# Shaping a minibinder against SatD

A lone tyrosine, set in a loop, marks one edge of a largely helical site on the SatD protein from Lactobacillales. The rest of the site mixes leucines and isoleucines with threonines, asparagines and lysines, and a 63-residue helical minibinder lies across it.

Target sequence, possibly a single domain: MDKSYIAIIGDLIDSKKTAHRAQLQENLIQSFYVINQKYAHIIVSKLTITLGDEFQVLIKPNEQLFQFIDDIQRLINHPIRFGIGYGNISTEINPEMSIGADGSAYWHARAAIEEVASNNYSGNLRQVFIGLGEKDTTINTILLLTDTLRSSWTRNQLDVFNGLLEEGIYQPVFNQNVLAKKLNLSASALSKRLNAGNIKIYLKAKENLINMIEEVDDVHS

Starting binder: MKEEKLKELYEDDPEAKEVVERFVEKQKKSGFKEEEIDDLLELALVAASRSKDAIKEVEKVLK

The predicted pose of the binder on its target:
Amino acid sequence: MDKSYIAIIGDLIDSKKTAHRAQLQENLIQSFYVINQKYAHIIVSKLTITLGDEFQVLIKPNEQLFQFIDDIQRLINHPIRFGIGYGNISTEINPEMSIGADGSAYWHARAAIEEVASNNYSGNLRQVFIGLGEKDTTINTILLLTDTLRSSWTRNQLDVFNGLLEEGIYQPVFNQNVLAKKLNLSASALSKRLNAGNIKIYLKAKENLINMIEEVDDVHS
Amino acid sequence: MKEEKLKELYEDDPEAKEVVERFVEKQKKSGFKEEEIDDLLELALVAASRSKDAIKEVEKVLK
């Protein structure tokens, strides 16, 4: 069966300071537990530490791809590089651990994270996607722009975005009253933070990306 | 107005004009609808307002 998969490799930036390693490792394990439960419906092989502060996961192609990546970033709460690989898996898959499987999804994810780590972008680029041929450039220019916007957010703007993620909201139109109450904000204060951070523009871009990726995945339907 | 913001960017950084035009052309070739291209252009303009190097970094990816 010619199934497509998405492999994601994550690498913690500047995590080698020994004073923080035990707490960082503990937070990774706890975050993985939460993420593996929350996204069980798309995960094919669970988030697993592979080497030091590197981890990986295998998912099926799904509309929640970028929501998933942003939610990993929220829960781990440490800067992460992501390599995203679209492709196949040619070996057996262990659902409980993302270790030992092989295929172009993992080759692409490895190449992608090496591109993030090796480029000289002004520190804004956090993720690269490989596996859809000529469309990779399209995807990666948009990801660079959304990463750039995200890097400019104030703490208040990031708190709003993280509140959206916690509520399971990842589209540009939503009921703001629930979020305002959760954050102890008036409706007008929430609206101002959404506008100042251009958070809806960020979400619209991610929606456009995922629609394009899903159209390619549906080529046989 | 996106046209006014585009004029301001191009006047401040003439190299940015070429990069934004290549970005838009790439999005069109990828099959995005006109509404989606408009959204993606707005993203580029907003990102450029937040980071002086954003458009130059897009050029590195466009290669």

Nothing here is measured in a lab: every structure and every outcome is a computed prediction. Each design is compared with the parent sequence, the best one so far. All mutations are in the binder.

## 1. What happens on changing glutamate 36 to leucine and glutamate 42 to arginine?

Result: The design ranks far worse, and the starting binder remains the parent sequence. Both positions lie in helix 3. Leu36 keeps the glutamate's contact with target Asn208 and adds Met212, while Arg42 only grazes target Ile201, which Glu42 rests against. Removing both negative charges near target Lys204 may be unfavorable, though neither mutation is tested alone.

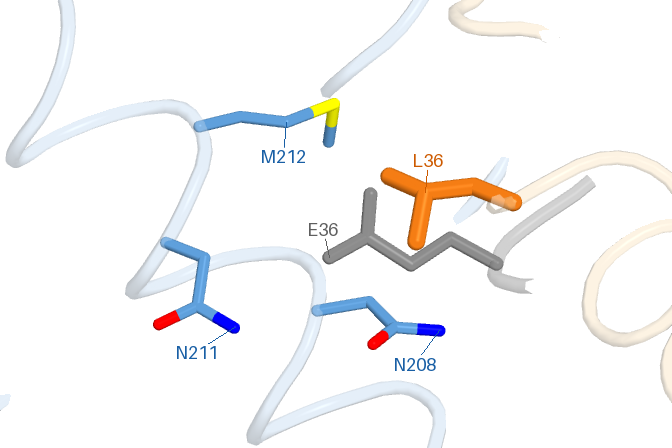
Glutamate 36 to leucine near target Asn208, Asn211 and Met212, with the old side chain gray, the new one orange and the target's residues blue. Throughout, dashed lines are the polar contacts of just the one model drawn; the text counts only contacts that most of the models share.

## 2. How does the binder fare with glutamate 36 to histidine and valine 58 to isoleucine?

Result: It comes out far behind in the prediction. His36 still meets target Asn208. In helix 4, Val58 touches target Thr141, Leu144 and Leu145, but the larger Ile58 retains only Leu145, suggesting that its extra carbon fits poorly here.

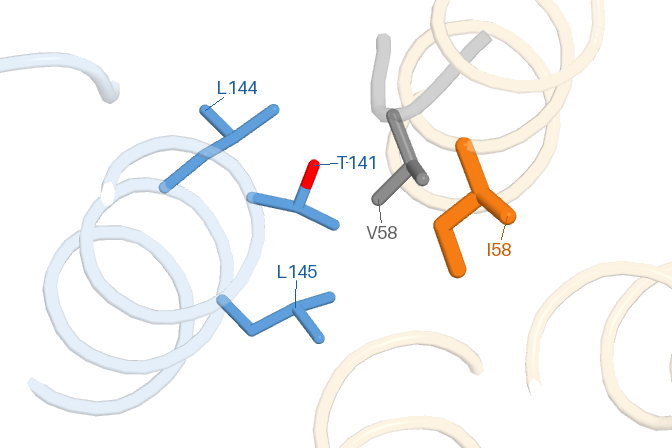
Valine 58 to isoleucine beside target Thr141, Leu144 and Leu145.

## 3. What comes of glutamate 57 to asparagine and lysine 60 to arginine?

Result: This design ranks better and becomes the parent sequence. Both helix 4 residues face the target's tyrosine loop. Asn57 keeps a hydrogen bond to Ser122 and trades one with that residue's backbone for one with the backbone of Tyr121. Arg60 stays against Tyr121 but loses the lysine's bond to the Asn120 backbone. A short amide that both donates and accepts hydrogen bonds may suit this loop, though the credit belongs to the pair.

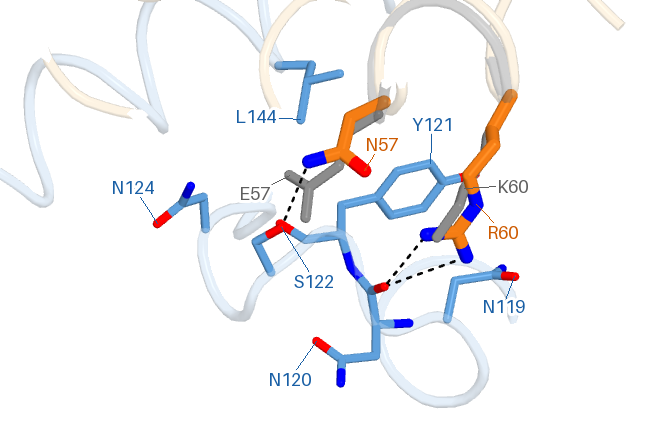
Glutamate 57 to asparagine and lysine 60 to arginine, with target Asn120, Tyr121, Ser122 and Leu144.

## 4. What is the effect of phenylalanine 23 to tyrosine and phenylalanine 32 to tryptophan?

Result: The pair ranks worse. Tyr23, in helix 2, still lies against target Thr141 and Leu145. Trp32, in the following loop, keeps the phenylalanine's neighbors: target Thr138, Ile142, Asn208, Leu209 and Met212. These unchanged contacts do not explain the drop, although both new side chains bring bulk and a polar group into largely nonpolar surroundings.

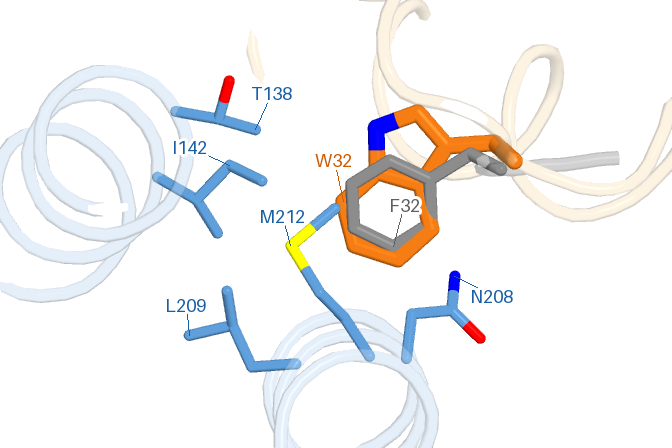
Phenylalanine 32 to tryptophan among target Thr138, Ile142, Asn208, Leu209 and Met212.

## 5. What about phenylalanine 32 to tryptophan with glutamate 36 to glycine?

Result: The prediction puts this design far behind. Trp32 now loses target Thr138 and Leu209, and Gly36 gives up the contact with target Asn208. Glycine also tends to destabilize helices, so it may loosen this part of helix 3 and the adjoining loop.

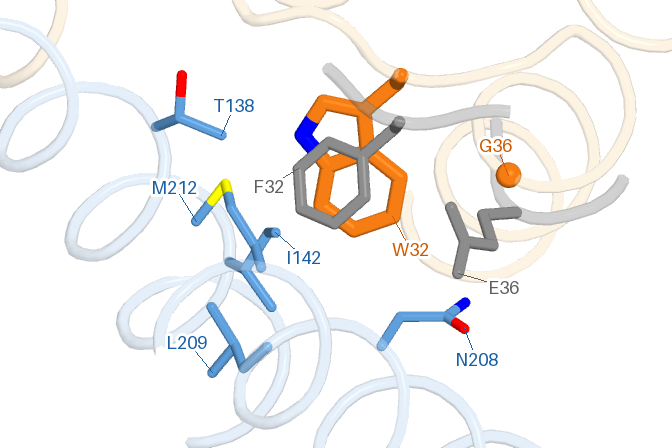
Phenylalanine 32 to tryptophan and glutamate 36 to glycine, near target Thr138, Ile142, Asn208, Leu209 and Met212.

## 6. Where do glutamine 27 to asparagine and leucine 62 to aspartate leave the binder?

Result: It ranks far worse. In helix 2, Asn27 forms a hydrogen bond to target Thr138, which Gln27 only brushes. Near the end of helix 4, however, Asp62 all but loses the leucine's contact with target Thr141. Binder Phe23 also parts from target Leu145, so a charge in place of the leucine may disturb the nearby nonpolar packing.

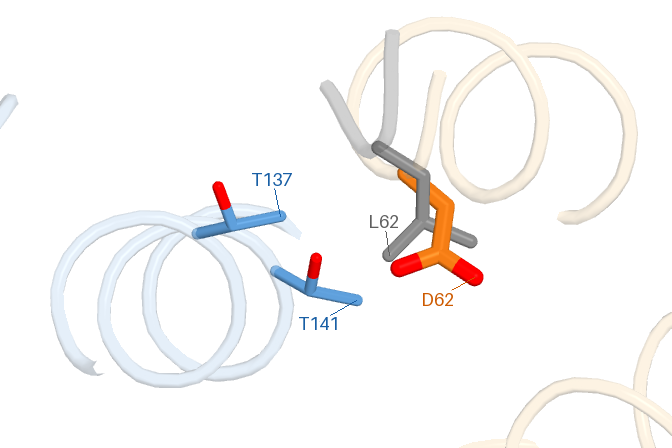
Leucine 62 to aspartate beside target Thr137 and Thr141.

## 7. What follows from arginine 60 to methionine and leucine 62 to tyrosine?

Result: The design comes out far behind. Met60 still leans on target Tyr121, but without a positive charge to offer the ring. Tyr62 meets target Thr137 instead of Thr141. Binder Ser30 loses its hydrogen bonds to target Lys135 and Thr138, hinting that the bulky tyrosine displaces helix 2.

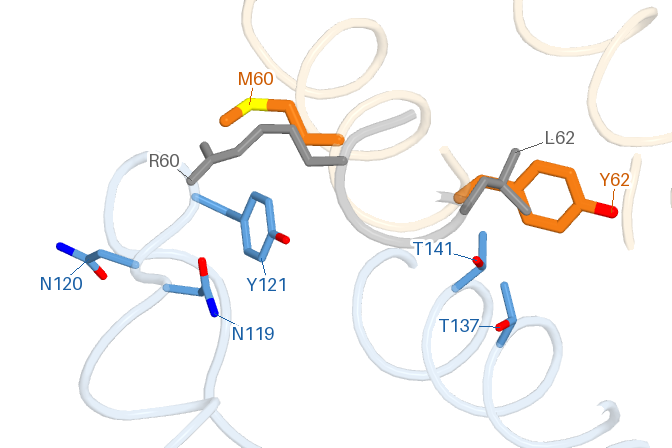
Leucine 62 to tyrosine and arginine 60 to methionine, with target Tyr121, Thr137 and Thr141.

## 8. How do glutamate 36 to alanine and glutamate 42 to arginine compare?

Result: Together they rank worse. Ala36 still reaches target Asn208, while Arg42 again has little contact with target Ile201. The arginine and the loss of both acids are shared with design 1, so either could contribute to both declines.

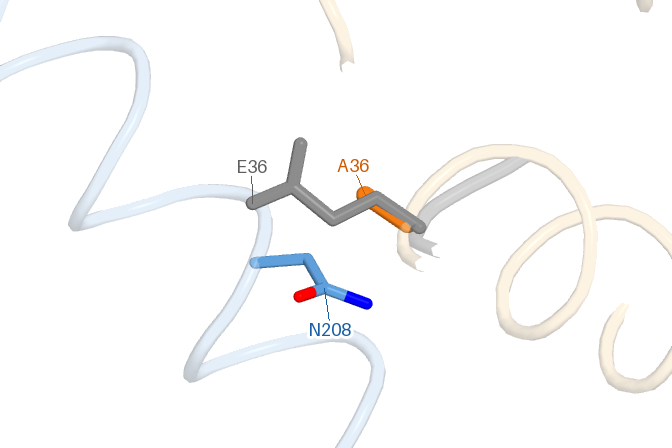
Glutamate 36 to alanine next to target Asn208.

## 9. What happens with leucine 40 to asparagine and valine 61 to methionine?

Result: The design comes out ahead in the prediction and becomes the parent sequence. In helix 3, Asn40 keeps target Ile142 but lets go of Ala205. In helix 4, Met61 retains the valine's contacts with target Tyr121, Asn140 and Thr141 and extends to Leu144. Binder Phe23 regains target Ile142, and binder Ala44 meets target Leu145. The flexible methionine plausibly fills its space more fully, but its share cannot be separated from the asparagine's.

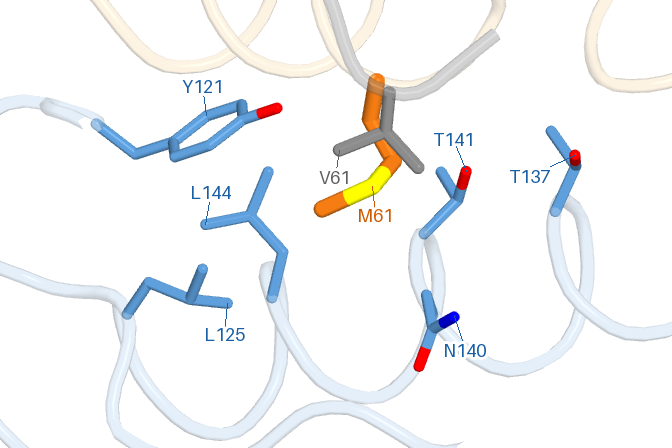
Valine 61 to methionine among target Tyr121, Asn140, Thr141 and Leu144.

## 10. What do phenylalanine 23 to isoleucine and arginine 50 to methionine do?

Result: They rank worse. Phe23 spans target Thr141, Ile142 and Leu145, whereas the shorter Ile23 makes no lasting contact. In helix 3, Met50 touches target Leu149 and Ser152 but cannot replace the arginine's hydrogen bonds to Ser152 and the Ala196 backbone. Either loss could account for the decline.

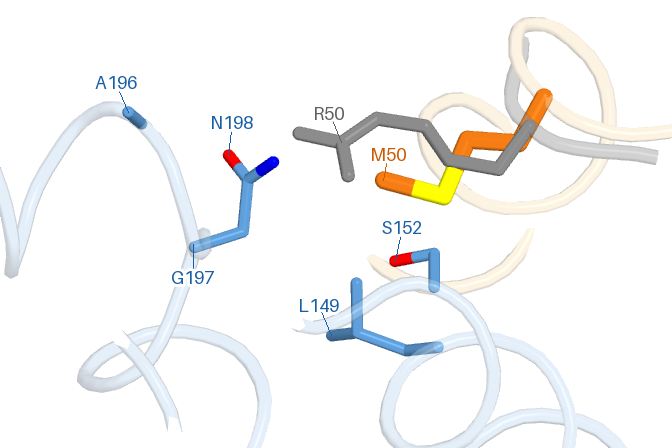
Arginine 50 to methionine near target Leu149, Ser152 and Ala196.

## 11. What is the outcome of asparagine 40 to glutamine and leucine 43 to asparagine?

Result: This design ranks far worse, and the prediction cannot place it reliably on the target, so its contacts are unknown. In the parent sequence, Asn40 touches target Ile142, and Leu43 sits among target Leu145, Thr146 and Ile201. A polar amide in that greasy center is a likely cause, though the longer Gln40 may contribute.

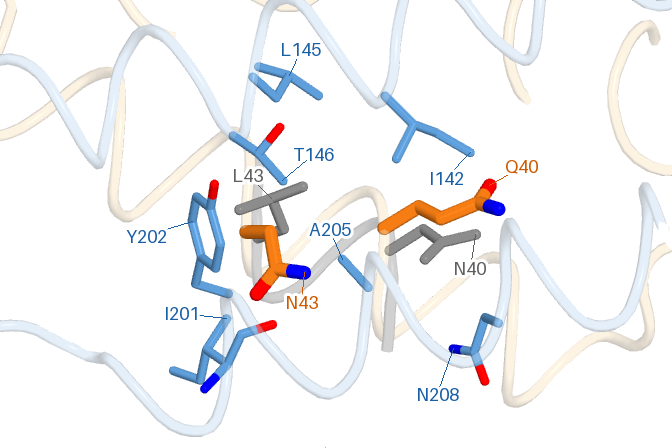
Leucine 43 to asparagine and asparagine 40 to glutamine, laid onto the parent sequence's pose beside target Ile142, Leu145, Thr146 and Ile201.

## 12. How does the design fare with glutamate 42 to tryptophan and asparagine 57 to glutamine?

Result: It falls behind in the prediction. Trp42 meets target Ile201 as the glutamate does, gaining no partner for its size. Gln57 keeps the hydrogen bond to the backbone of target Tyr121 but switches from Ser122 to Asn124. Binder Asp53 also loses its bond to target Ser122, so the longer amide may match this loop less well.

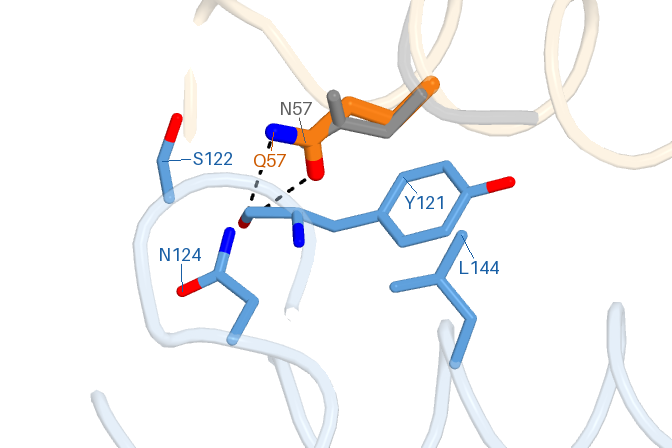
Asparagine 57 to glutamine beside target Tyr121, Ser122 and Asn124.

## 13. What comes of asparagine 40 to tyrosine and leucine 62 to threonine?

Result: The pair ranks worse. Tyr40 keeps target Ile142, reaches Leu145 and hydrogen bonds to Thr141. Thr62 settles against target Thr137, which the leucine only skims. Meanwhile, binder Lys26 and Ser30 lose their hydrogen bonds to target Thr138, suggesting that the new contacts come at the expense of helix 2.

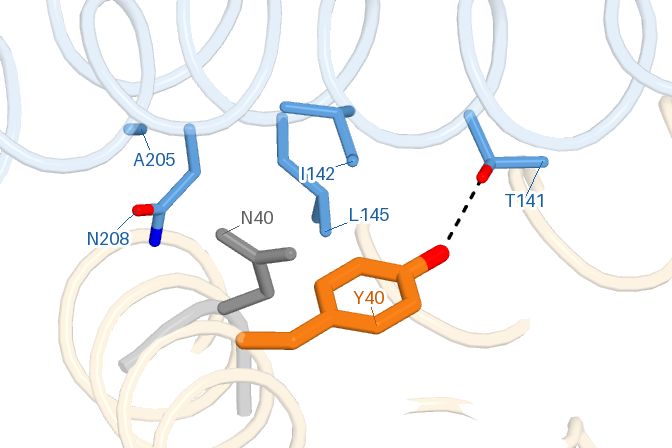
Asparagine 40 to tyrosine near target Thr141, Ile142 and Leu145.

## 14. What is the effect of phenylalanine 23 to leucine and serine 30 to leucine?

Result: The design comes out behind. Leu23 keeps target Thr141 but misses Ile142 and Leu145. Leu30, in helix 2, touches target Glu134, Lys135, Thr138 and Met212, yet gives up the serine's hydrogen bonds to Lys135 and Thr138. Binder Phe32 also loses target Asn208 and Leu209, perhaps crowded by this larger neighbor.

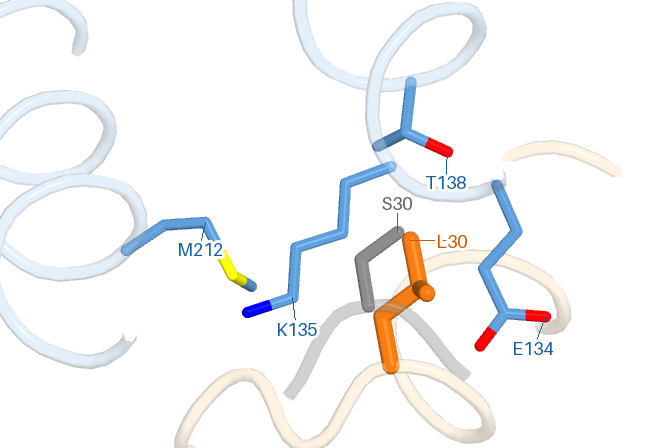
Serine 30 to leucine among target Glu134, Lys135, Thr138 and Met212.

## 15. What about lysine 26 to arginine and glutamate 36 to asparagine?

Result: The design ranks about level, and the parent sequence stays. Arg26, in helix 2, preserves the backbone hydrogen bond to target Thr138 and adds contact with Thr137. Asn36 meets target Asn208 just as the glutamate does, which suggests that a negative charge is not essential here.

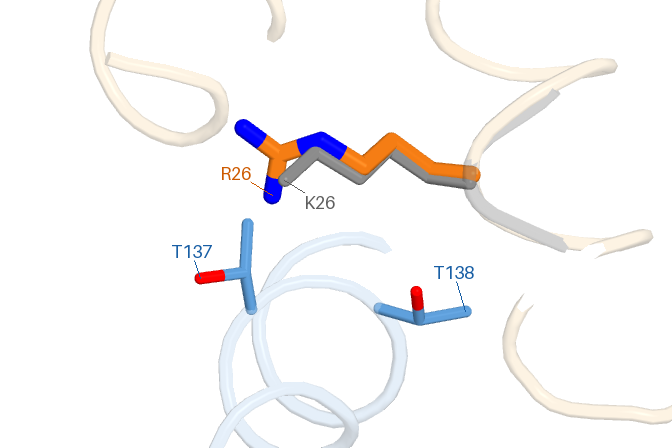
Lysine 26 to arginine beside target Thr137 and Thr138.

## What does this target want from a binder?

The best overall is design 9, which ranks far better than the start and has a confidently predicted interface. It carries leucine 40 to asparagine, glutamate 57 to asparagine, lysine 60 to arginine and valine 61 to methionine.

Final binder: MKEEKLKELYEDDPEAKEVVERFVEKQKKSGFKEEEIDDNLELALVAASRSKDAIKNVERMLK

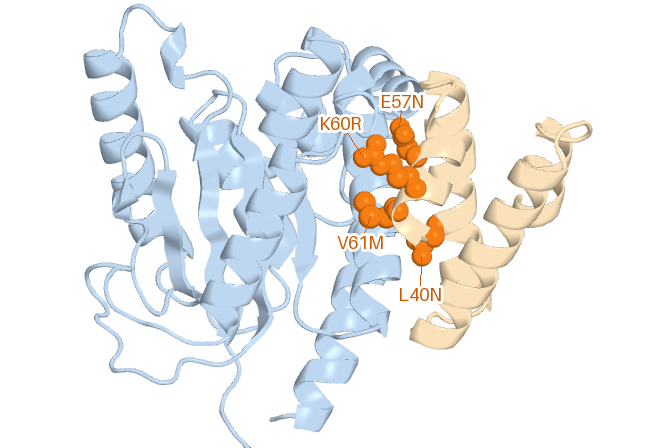
The final complex, with the target pale blue, the binder pale orange and the side chains that differ from the start as orange spheres.

Because mutations come in pairs, preferences at single positions are inferences. The predictions favor a nonpolar center, with binder Phe23, Phe32, Leu43 and Val58 covering the target surface around Ile142, Leu145 and Ile201. Flexible Met61 reaches target Leu144, and is favored together with a compact Asn40.

At the edges, the predictions favor polar side chains of suitable length: binder Asn57 and Arg60 at the target's Tyr121 loop, Ser30 at target Thr138, and Arg50 at target Ser152 and the Ala196 backbone. Binder position 26 appears to accept lysine or arginine, and position 36 glutamate or asparagine.

The changes to avoid, as far as the predictions show, are a polar residue at binder position 43, smaller side chains at 23, extra bulk at 30, 32 or 58, and replacements for Glu42 or Leu62 like those tried. New contacts deserve caution when they cost existing hydrogen bonds.